# Substitutions at a Designed Interface on an Actinomycetes Polyketide Cyclase/Dehydrase/Lipid Transport Protein

The target is a polyketide cyclase/dehydrase/lipid transport protein from Actinomycetes.

Target sequence: MLLNELDALPTLWEVQGTVAAPVAAVAELLLAVTAGRVGDDNLLVLARASAARQGAMTVVADGHTFRAELAGHVEPVEIQVDGCRLAVQSWYGGVHAVTACSTGTRVVHRVQRVLPEHPGFAPGIAELGMRTRMARDLQQVLAVIADRLGC

Starting binder, the first reference: SIRRGGKMYALLRTPEGGLVPLDIELREDGKAVINGAEYTAEEAERLLDFLRFILKEVEFDSEEDAEDKEADIEALEDAIKRVLQ

A model of the two together, with the target as the first chain:
């Protein structure tokens, strides 16, 4: 699904935070995606997968998009970026958007249901506690960005 | 919990401490029945892989979580292997 199509889907949950830094500096760190073995340069990918945080994840470039391949999993995670957004997609979409605000940069994370045609009971399990995890993961990423930028 | 052949049963622990039964029957026509619903082999593999992915990403609050989580992941991995046959 294209980034604009994903971002237009109904929002399941939304969480947000701010960093006391210019939007260009925050975007350079948050929206960075590079091909290869996942490291600190893929902060939003790292926040979404514990396997990626342990070095079990590889990003593959595919034209203007990326895919994250996780060892032992059937489907890769699709990744799309533009100048102000990073989208990560599997059964659930997640769009992180950066905007300038009076105190620096606002980061908003919105989650959408993509879901295959026959998801069965899996959404009921996956969605339990999801907003709490989203909020925690966002705060962890923002803390890393603040540390790197000296704020 | 997991046997080669036709049937498997497991209890999956949710992040909030609940239990979800996982009842899998592999039919001779190549379909799977999971918790009473029919899936193609491809659909069943995707469902079980997604559940495995969710369980690997979830942190549990329980003091005995590591062993229970590993058992749930092993059950899902074995279910995926059986569906691929």
């Amino acid at each position: 699904m294209l980034l604009n199509e994903l971002d237009a889907l109904p929002t399941l949950w939304e969480v947000q935070g701010t960093v006391a830094a210019p939007v260009a500096a925050v975007a350079e760190l948050l929206l960075a995606v590079t091909a290869g073995r996942v490291g600190d340069d893929n902060l939003l990918v790292l926040a979404r997968a514990s396997a990626a945080r342990q070095g079990a994840m590889t990003v593959v470039a595919d034209g203007h998009t990326f895919r994250a391949e996780l060892a032992g999993h059937v489907e890769p995670v699709e990744i799309q970026v533009d100048g102000c957004r990073l989208a990560v997609q599997s059964w659930y979409g997640g769009v992180h958007a950066v905007t300038a605000c009076s105190t620096g940069t606002r980061v908003v994370h919105r989650v959408q249901r993509v879901l295959p045609e026959h998801p069965g009971f899996a959404p009921g399990i996956a969605e339990l506690g999801m907003r709490t995890r989203m909020a925690r993961d966002l705060q962890q990423v923002l803390a890393v960005i603040a540390d790197r930028l000296g704020c | 919990s997991i046997r080669r052949g036709g049937k498997m049963y497991a209890l999956l622990r949710t992040p909030e401490g609940g239990l979800v039964p996982l009842d899998i029957e592999l039919r001779e026509d190549g379909k799977a029945v999971i918790n009473g619903a029919e899936y193609t082999a491809e659909e069943a593999e995707r469902l079980l892989d997604f559940l495995r992915f969710i369980l690997k990403e979830v942190e549990f609050d329980s003091e005995e979580d590591a062993e229970d989580k590993e058992a749930d992941i092993e059950a899902l991995e074995d279910a995926i292997k059986r569906v691929l046959q």

Every structure and every binding outcome described here comes from a structure prediction model, not from a laboratory measurement.

## 1. D49R

Asp49 lies on the binder's first helix. Its side chain hydrogen-bonds to the target's His73 and to the backbone of Val74, and it also rests against both residues. D49R replaces this short acid with a long, positively charged side chain.

The variant is predicted to bind worse, so the reference stays. The model gives no dependable picture of Arg49. A likely reason is that reversing the charge forfeits the hydrogen bonds Asp49 makes.

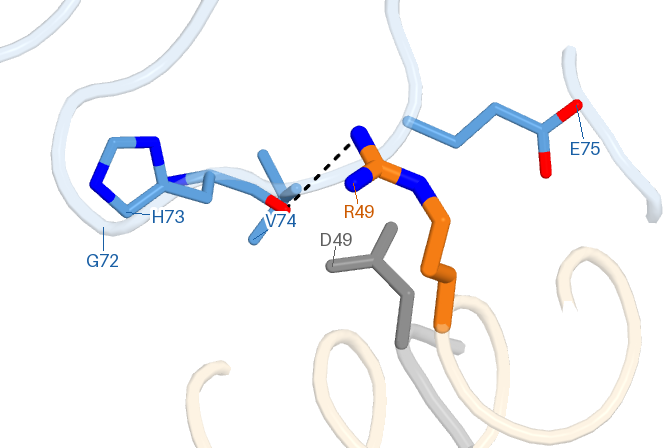
D49R, with the old side chain in gray, the new one in orange and target residues Gly72, His73, Val74 and Glu75 in blue. These views use one predicted model apiece and draw its polar contacts as dashes; some don't hold up in repeat predictions, and the text doesn't count them.

## 2. V58T

Val58 sits in the loop after the binder's first helix, with only loose contact to the target's Arg133. V58T keeps a similar size but adds a hydroxyl group.

The calculation disfavors the change, and the reference is kept. No trustworthy pose shows where Thr58 goes. The added polarity may be unwelcome here, though so slight a starting contact explains little.

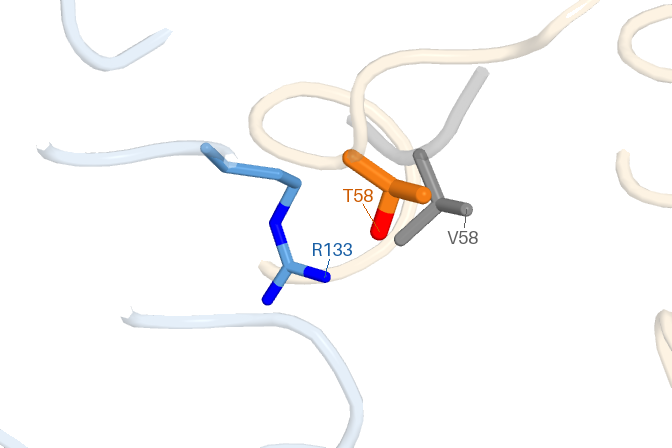
V58T, laid onto the earlier design's pose, near target Arg133.

## 3. L22Q and E43L

Two substitutions arrive together. Leu22, on the binder's second strand, packs against the target's Phe121. Glu43, on the first helix, lies against the target's His118. L22Q makes the first position polar; E43L makes the second greasy.

Together they are predicted to bind worse, and the reference is unchanged. The new contacts cannot be read with confidence. Placing a polar amide against Phe121 is a plausible cost, but the trial does not separate the two changes.

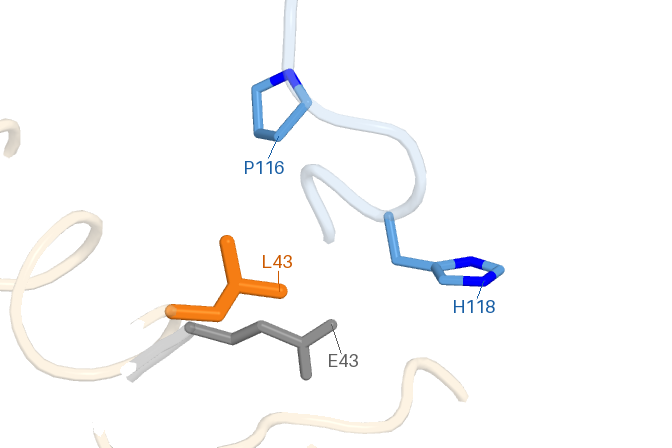
E43L, with target residues Pro116 and His118.

## 4. E16R

Glu16 is in a binder loop, where it packs on the target's Leu128 and its side chain hydrogen-bonds to the backbone of Gly129. E16R swaps the acid for a longer, basic side chain.

This variant is predicted to bind worse than the reference, which remains in place. Its interface is not resolved reliably. Arg16 probably cannot reproduce the hydrogen bond made by the acid.

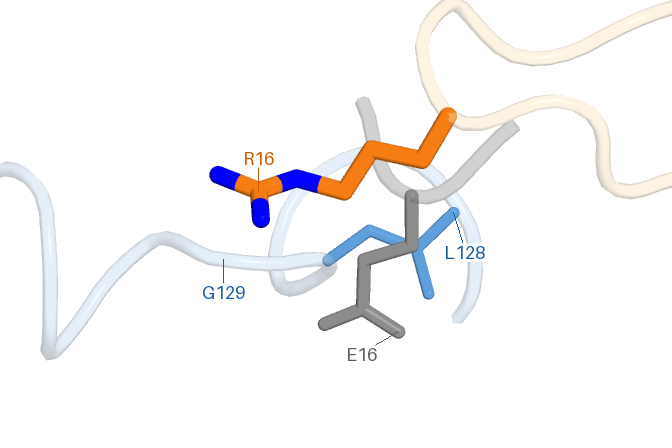
E16R, with target residues Leu128 and Gly129.

## 5. F50Y, L51P and V58E

Phe50, on the binder's first helix, packs among the target's Trp91, Tyr92, Ala122 and Ala126. Its neighbor Leu51 covers Phe121 and Ala122, while Val58 approaches Arg133 loosely. The substitutions are F50Y, L51P and V58E.

The calculation strongly disfavors the trio, leaving the reference as it was. No pose is firm enough to interpret. Proline tends to disrupt helices, so L51P is a natural suspect, though the individual effects remain unknown.

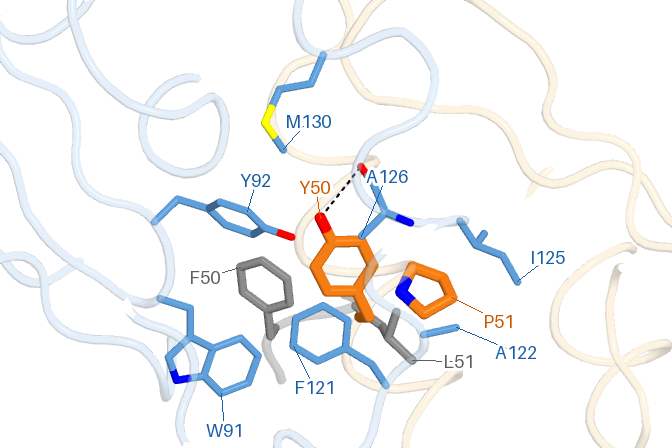
F50Y and L51P, with target residues Trp91, Tyr92, Phe121, Ala122, Ile125, Ala126 and Met130.

## 6. F50W

Here Phe50 is changed alone. The reference still has its ring against the target's Trp91, Tyr92, Ala122 and Ala126, and F50W substitutes a larger aromatic side chain.

The variant is predicted to bind worse, and Phe50 stays. Trp50's contacts are not predicted with confidence. Since the aromatic character is preserved, the extra bulk is the likelier problem.

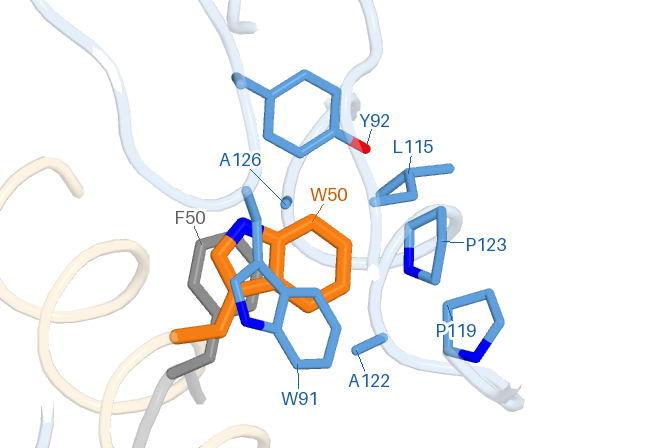
F50W, laid onto the earlier design's pose, with target residues Trp91, Tyr92, Leu115, Pro119, Ala122, Pro123 and Ala126.

## 7. F60M

Phe60 is in the loop following the binder's first helix and has no lasting contact with the target. F60M exchanges its aromatic ring for a flexible, still hydrophobic side chain.

The calculation favors this variant, and F60M is carried into the reference. Met60 does not touch the target steadily either. Elsewhere, the binder's Lys56 now packs on the target's Gln54, but the contacts do not show why the substitution helps.

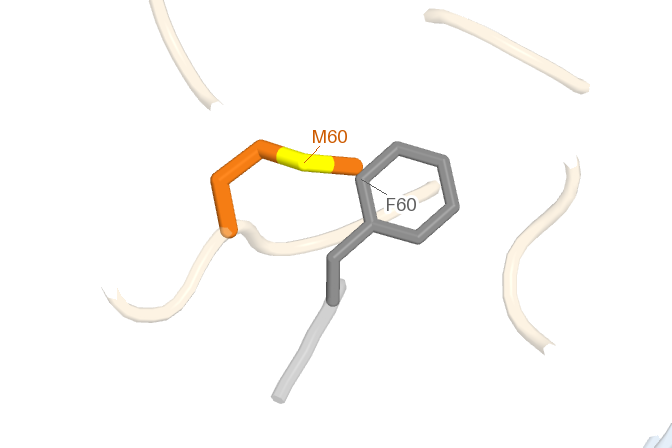
F60M on the binder, where no target residue is close enough to be drawn.

## 8. V20I

Val20, on the binder's second strand, packs against the target's Phe121 and Ile125. V20I lengthens this hydrophobic side chain by one carbon.

Despite the modest edit, the variant is predicted to bind far worse, and the reference holds. The model does not settle on a clear pose. Because polarity is unchanged, the added size is the most plausible cause.

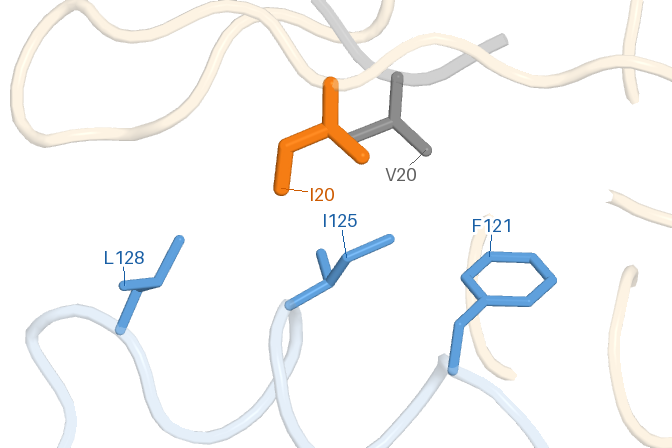
V20I, with target residues Phe121, Ile125 and Leu128.

## 9. E45D, R46Q and D49E

All three positions are on the binder's first helix. Glu45 packs on the target's Val74, Arg46 forms a salt bridge with Glu75, and Asp49 hydrogen-bonds to His73 and to the backbone of Val74. The substitutions are E45D, R46Q and D49E.

The combination is strongly disfavored by the calculation, so none is carried forward. How the new side chains sit is uncertain. Neutral Gln46 cannot form the salt bridge with Glu75, which may account for part of the loss.

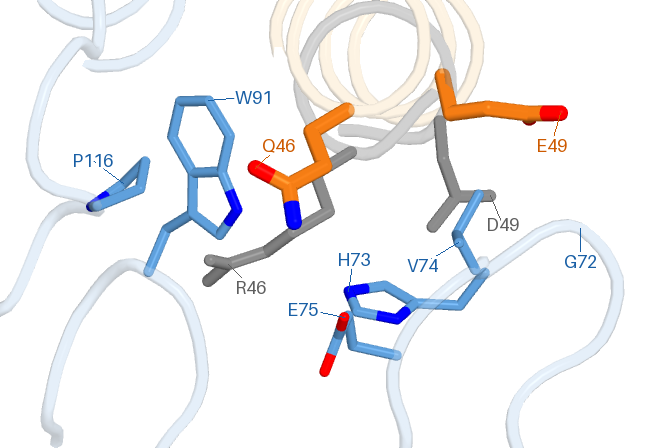
D49E and R46Q, with target residues Gly72, His73, Val74, Glu75, Trp91 and Pro116.

## 10. L51F and E57W

Leu51 packs on the target's Phe121 and Ala122 from the binder's first helix. Farther along that helix, Glu57 packs on and hydrogen-bonds to the target's Ser50. L51F and E57W introduce two aromatic side chains.

The pair is predicted to bind far worse, and the reference is retained. Neither new side chain can be placed with assurance. Trp57 has no acid group with which to keep the contact to Ser50 as it was, but L51F could equally be at fault.

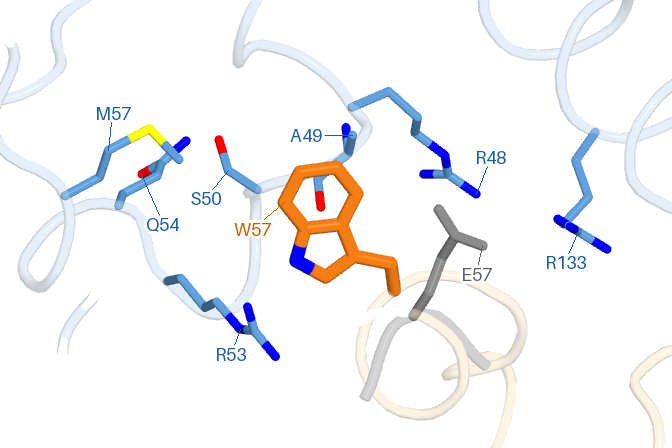
E57W, with target residues Arg48, Ala49, Ser50, Arg53, Gln54, Met57 and Arg133.

## 11. E16L, D49E and R52Q

Glu16 packs on the target's Leu128 from its loop. On the binder's first helix, Asp49 bonds to His73 and the backbone of Val74, and Arg52's side chain hydrogen-bonds to the backbone of Gly72. The edits are E16L, D49E and R52Q.

The set is predicted to bind far worse; the reference does not move. Its pose is too uncertain to describe. Gln52 is shorter than arginine and may not reach Gly72, though the three effects cannot be untangled.

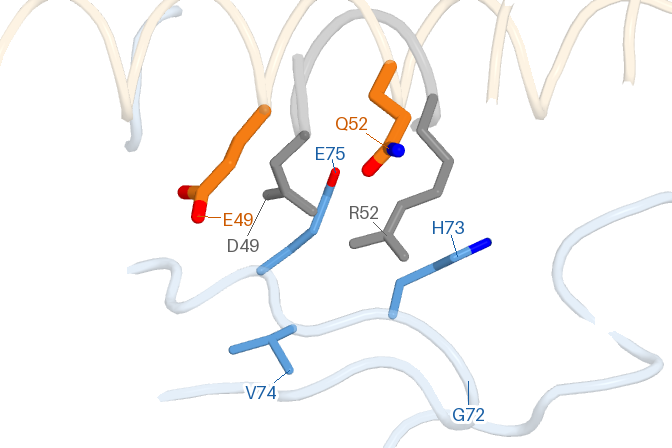
D49E and R52Q, with target residues Gly72, His73, Val74 and Glu75.

## 12. P15A and D23N

Pro15 occupies a binder loop and Asp23 the second strand; neither holds a steady contact with the target. P15A removes a rigid ring, and D23N removes a negative charge.

The pair is favored by the calculation, and both substitutions join the reference. Ala15 now comes loosely near the target's Leu128 and Arg133, while Asn23 still makes no steady contact. Relief of proline's rigidity may help, but the trial does not show which substitution matters.

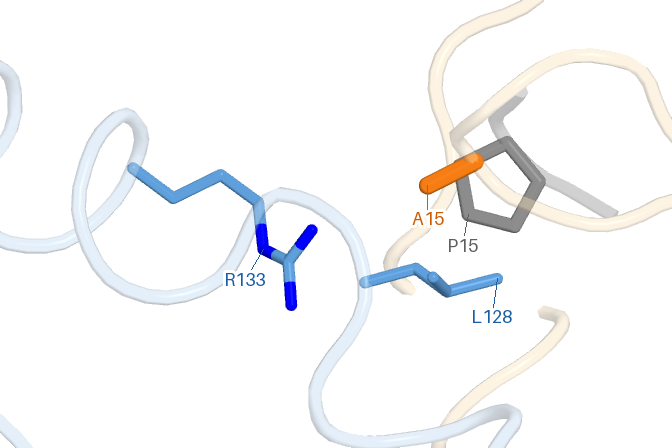
P15A, with target residues Leu128 and Arg133.

## 13. T14S, I54S and A75L

Thr14, on the binder's first strand, packs on the target's Leu128. Ile54, on the first helix, packs on Ala126. Ala75, on the second helix, has no steady target contact. The substitutions are T14S, I54S and A75L.

Together they are predicted to bind far better, and all three enter the reference. Ser14 only grazes Gly124, Ile125 and Leu128, Ser54 still packs on Ala126, and Leu75 remains away from the target. Nearby, the binder's Leu12 gains packing on Ile125, and Ala15 gains a backbone-to-backbone hydrogen bond with Gly124. Contacts from Glu16 to Leu128 and from Glu43 to His118 disappear. The smaller side chains may permit a closer fit, but no single change can be credited.

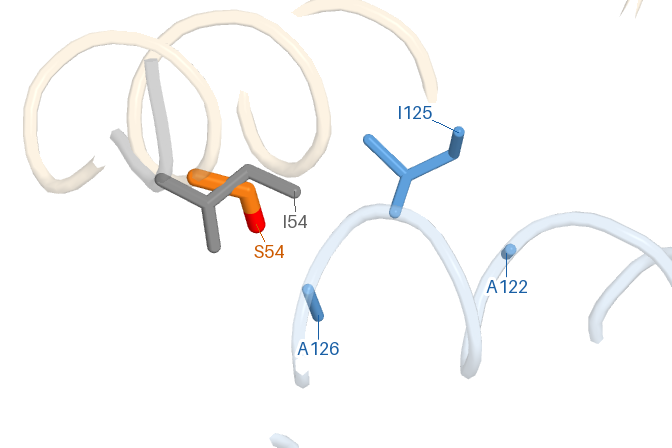
I54S, with target residues Ala122, Ile125 and Ala126.

## 14. L12Y and D49R

Leu12, on the binder's first strand, packs on the target's Ile125. Asp49 keeps its hydrogen bonds to His73 and the backbone of Val74. L12Y and D49R alter both sites.

The calculation strongly disfavors the pair, and the reference stands. Tyr12 has no steady target contact, and Arg49 only brushes Gly72 and Val74. Ala15 also loses its backbone hydrogen bond with Gly124. The loss of Asp49's hydrogen bonds offers one likely reason, in line with the earlier result for D49R alone.

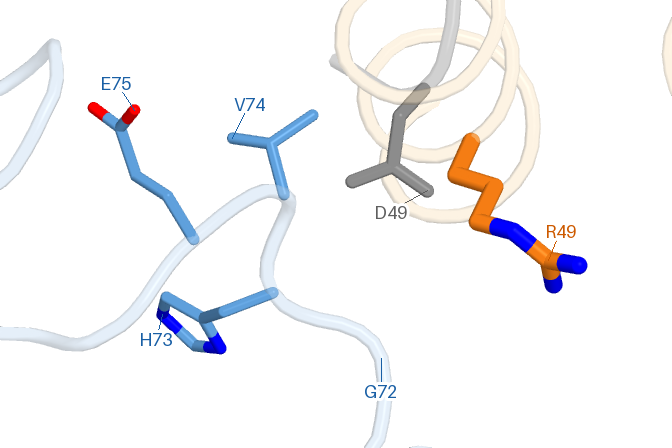
D49R, with target residues Gly72, His73, Val74 and Glu75.

## 15. N35R, L47I and F50E

Asn35, in a binder loop, packs on the target's Phe121. On the first helix, Leu47 packs on Pro119, and Phe50 on Trp91, Tyr92 and Ala126. The substitutions are N35R, L47I and F50E.

This variant is predicted to bind far worse, leaving the reference intact. The whole pose shifts: Arg35 meets Gly120 and Ala122, while Ile47 and Glu50 both meet Trp91 and Phe121. A charged Glu50 among aromatic residues is a probable liability, although the other edits may contribute.

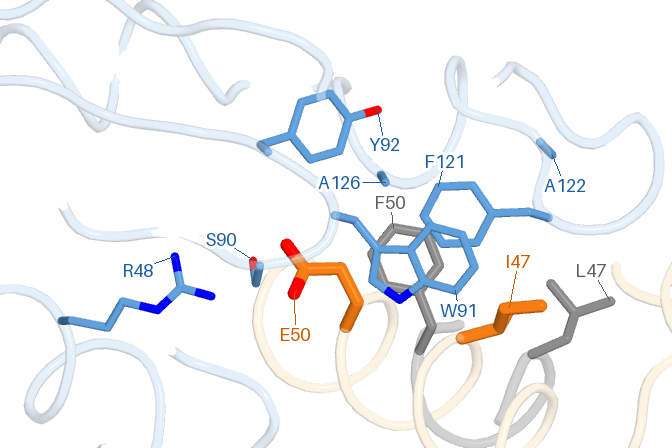
F50E and L47I, with target residues Arg48, Ser90, Trp91, Tyr92, Phe121, Ala122 and Ala126.

## 16. L22I, R46H and F53W

Leu22 packs on the target's Phe121. Arg46 pairs with Glu75 and packs on Pro116. Phe53, on the binder's first helix, packs among Ala51, Gln54, Leu70 and His73, with its backbone hydrogen-bonded to Gln54. The edits are L22I, R46H and F53W.

The calculation strongly disfavors them together, and the reference is kept. The binder again shifts. Ile22 still meets Phe121, but His46 turns to Trp91 and His118, and Trp53 contacts His73, Trp91, Tyr92 and Met130. The larger Trp53 may not fit the space Phe53 fills, though its share of the effect is unknown.

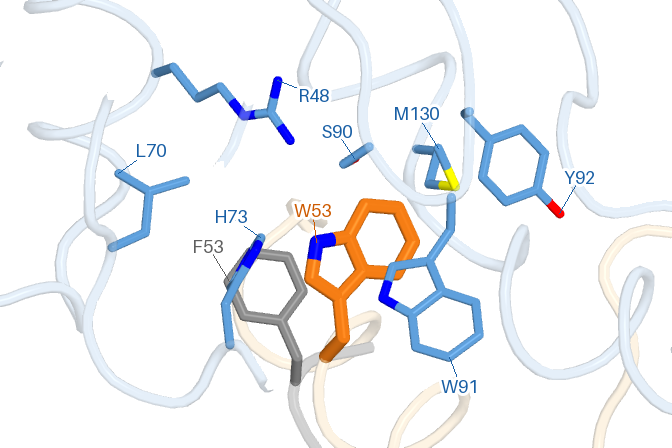
F53W, with target residues Arg48, Leu70, His73, Ser90, Trp91, Tyr92 and Met130.

## 17. L12I and K56R

Leu12 packs on the target's Ile125 from the binder's first strand, and Lys56 packs on Gln54 from the first helix. L12I changes the branching of one side chain; K56R preserves positive charge but adds bulk.

The pair is predicted to bind far worse, so the reference stays. Ile12 still packs on Ile125, whereas Arg56 leaves Gln54 and lies only loosely near Gly72. That lost contact may matter, but the visible changes seem too small to explain so large a drop.

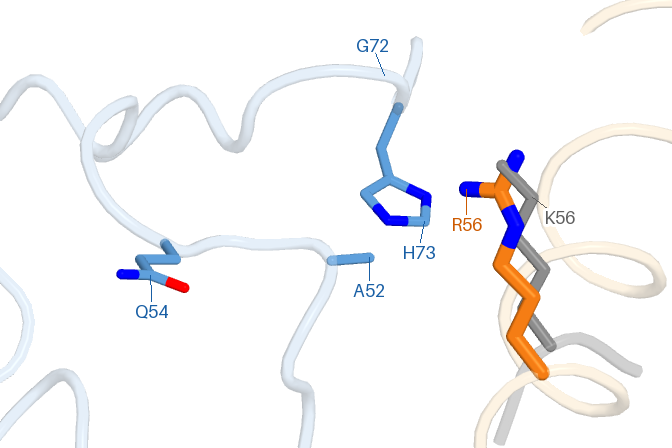
K56R, with target residues Ala52, Gln54, Gly72 and His73.

## The best design and what this target wants

The best design combines F60M, P15A, D23N, T14S, I54S and A75L, and is predicted to bind far better than the starting binder.

Final binder: SIRRGGKMYALLRSAEGGLVPLNIELREDGKAVINGAEYTAEEAERLLDFLRFSLKEVEMDSEEDAEDKEADIELLEDAIKRVLQ

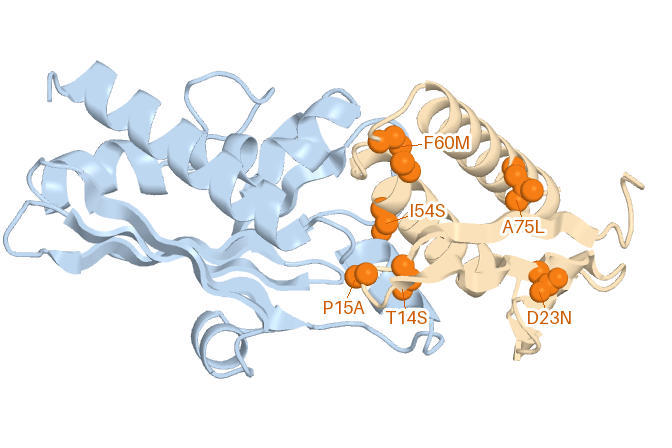
The whole final complex, with the target in pale blue, the binder in pale orange and the side chains that differ from the start as orange spheres.

The binder's first helix carries much of the predicted interface. At position 49, the predictions favor aspartate, which bonds to the target's His73 and Val74: arginine fails alone, and glutamate fails in two combinations. Position 50 favors phenylalanine against Trp91, Tyr92 and Ala126. Tryptophan loses there by itself, while tyrosine and glutamate lose only in company. Arg46, facing Glu75, and Arg52, facing the backbone of Gly72, look worth keeping, though their replacements were never tested singly.

Around the target's Phe121 and Ile125, the predictions favor compact hydrophobic side chains. Val20 has the clearest support, since isoleucine alone is far worse. Leu12, Leu22 and Leu51 fit the same pattern, with less certainty because their substitutions came in groups.

Small residues are compatible with the best predicted contacts at binder positions 14, 15 and 54, near target residues Gly124 to Leu128, but their separate contributions are unresolved. F60M helps alone without touching the target, so positions outside the interface can matter too.

Overall, the predictions favor keeping the matched charges and snug hydrophobic contacts, and avoiding charge reversal at position 49 and added bulk at positions 20 and 50.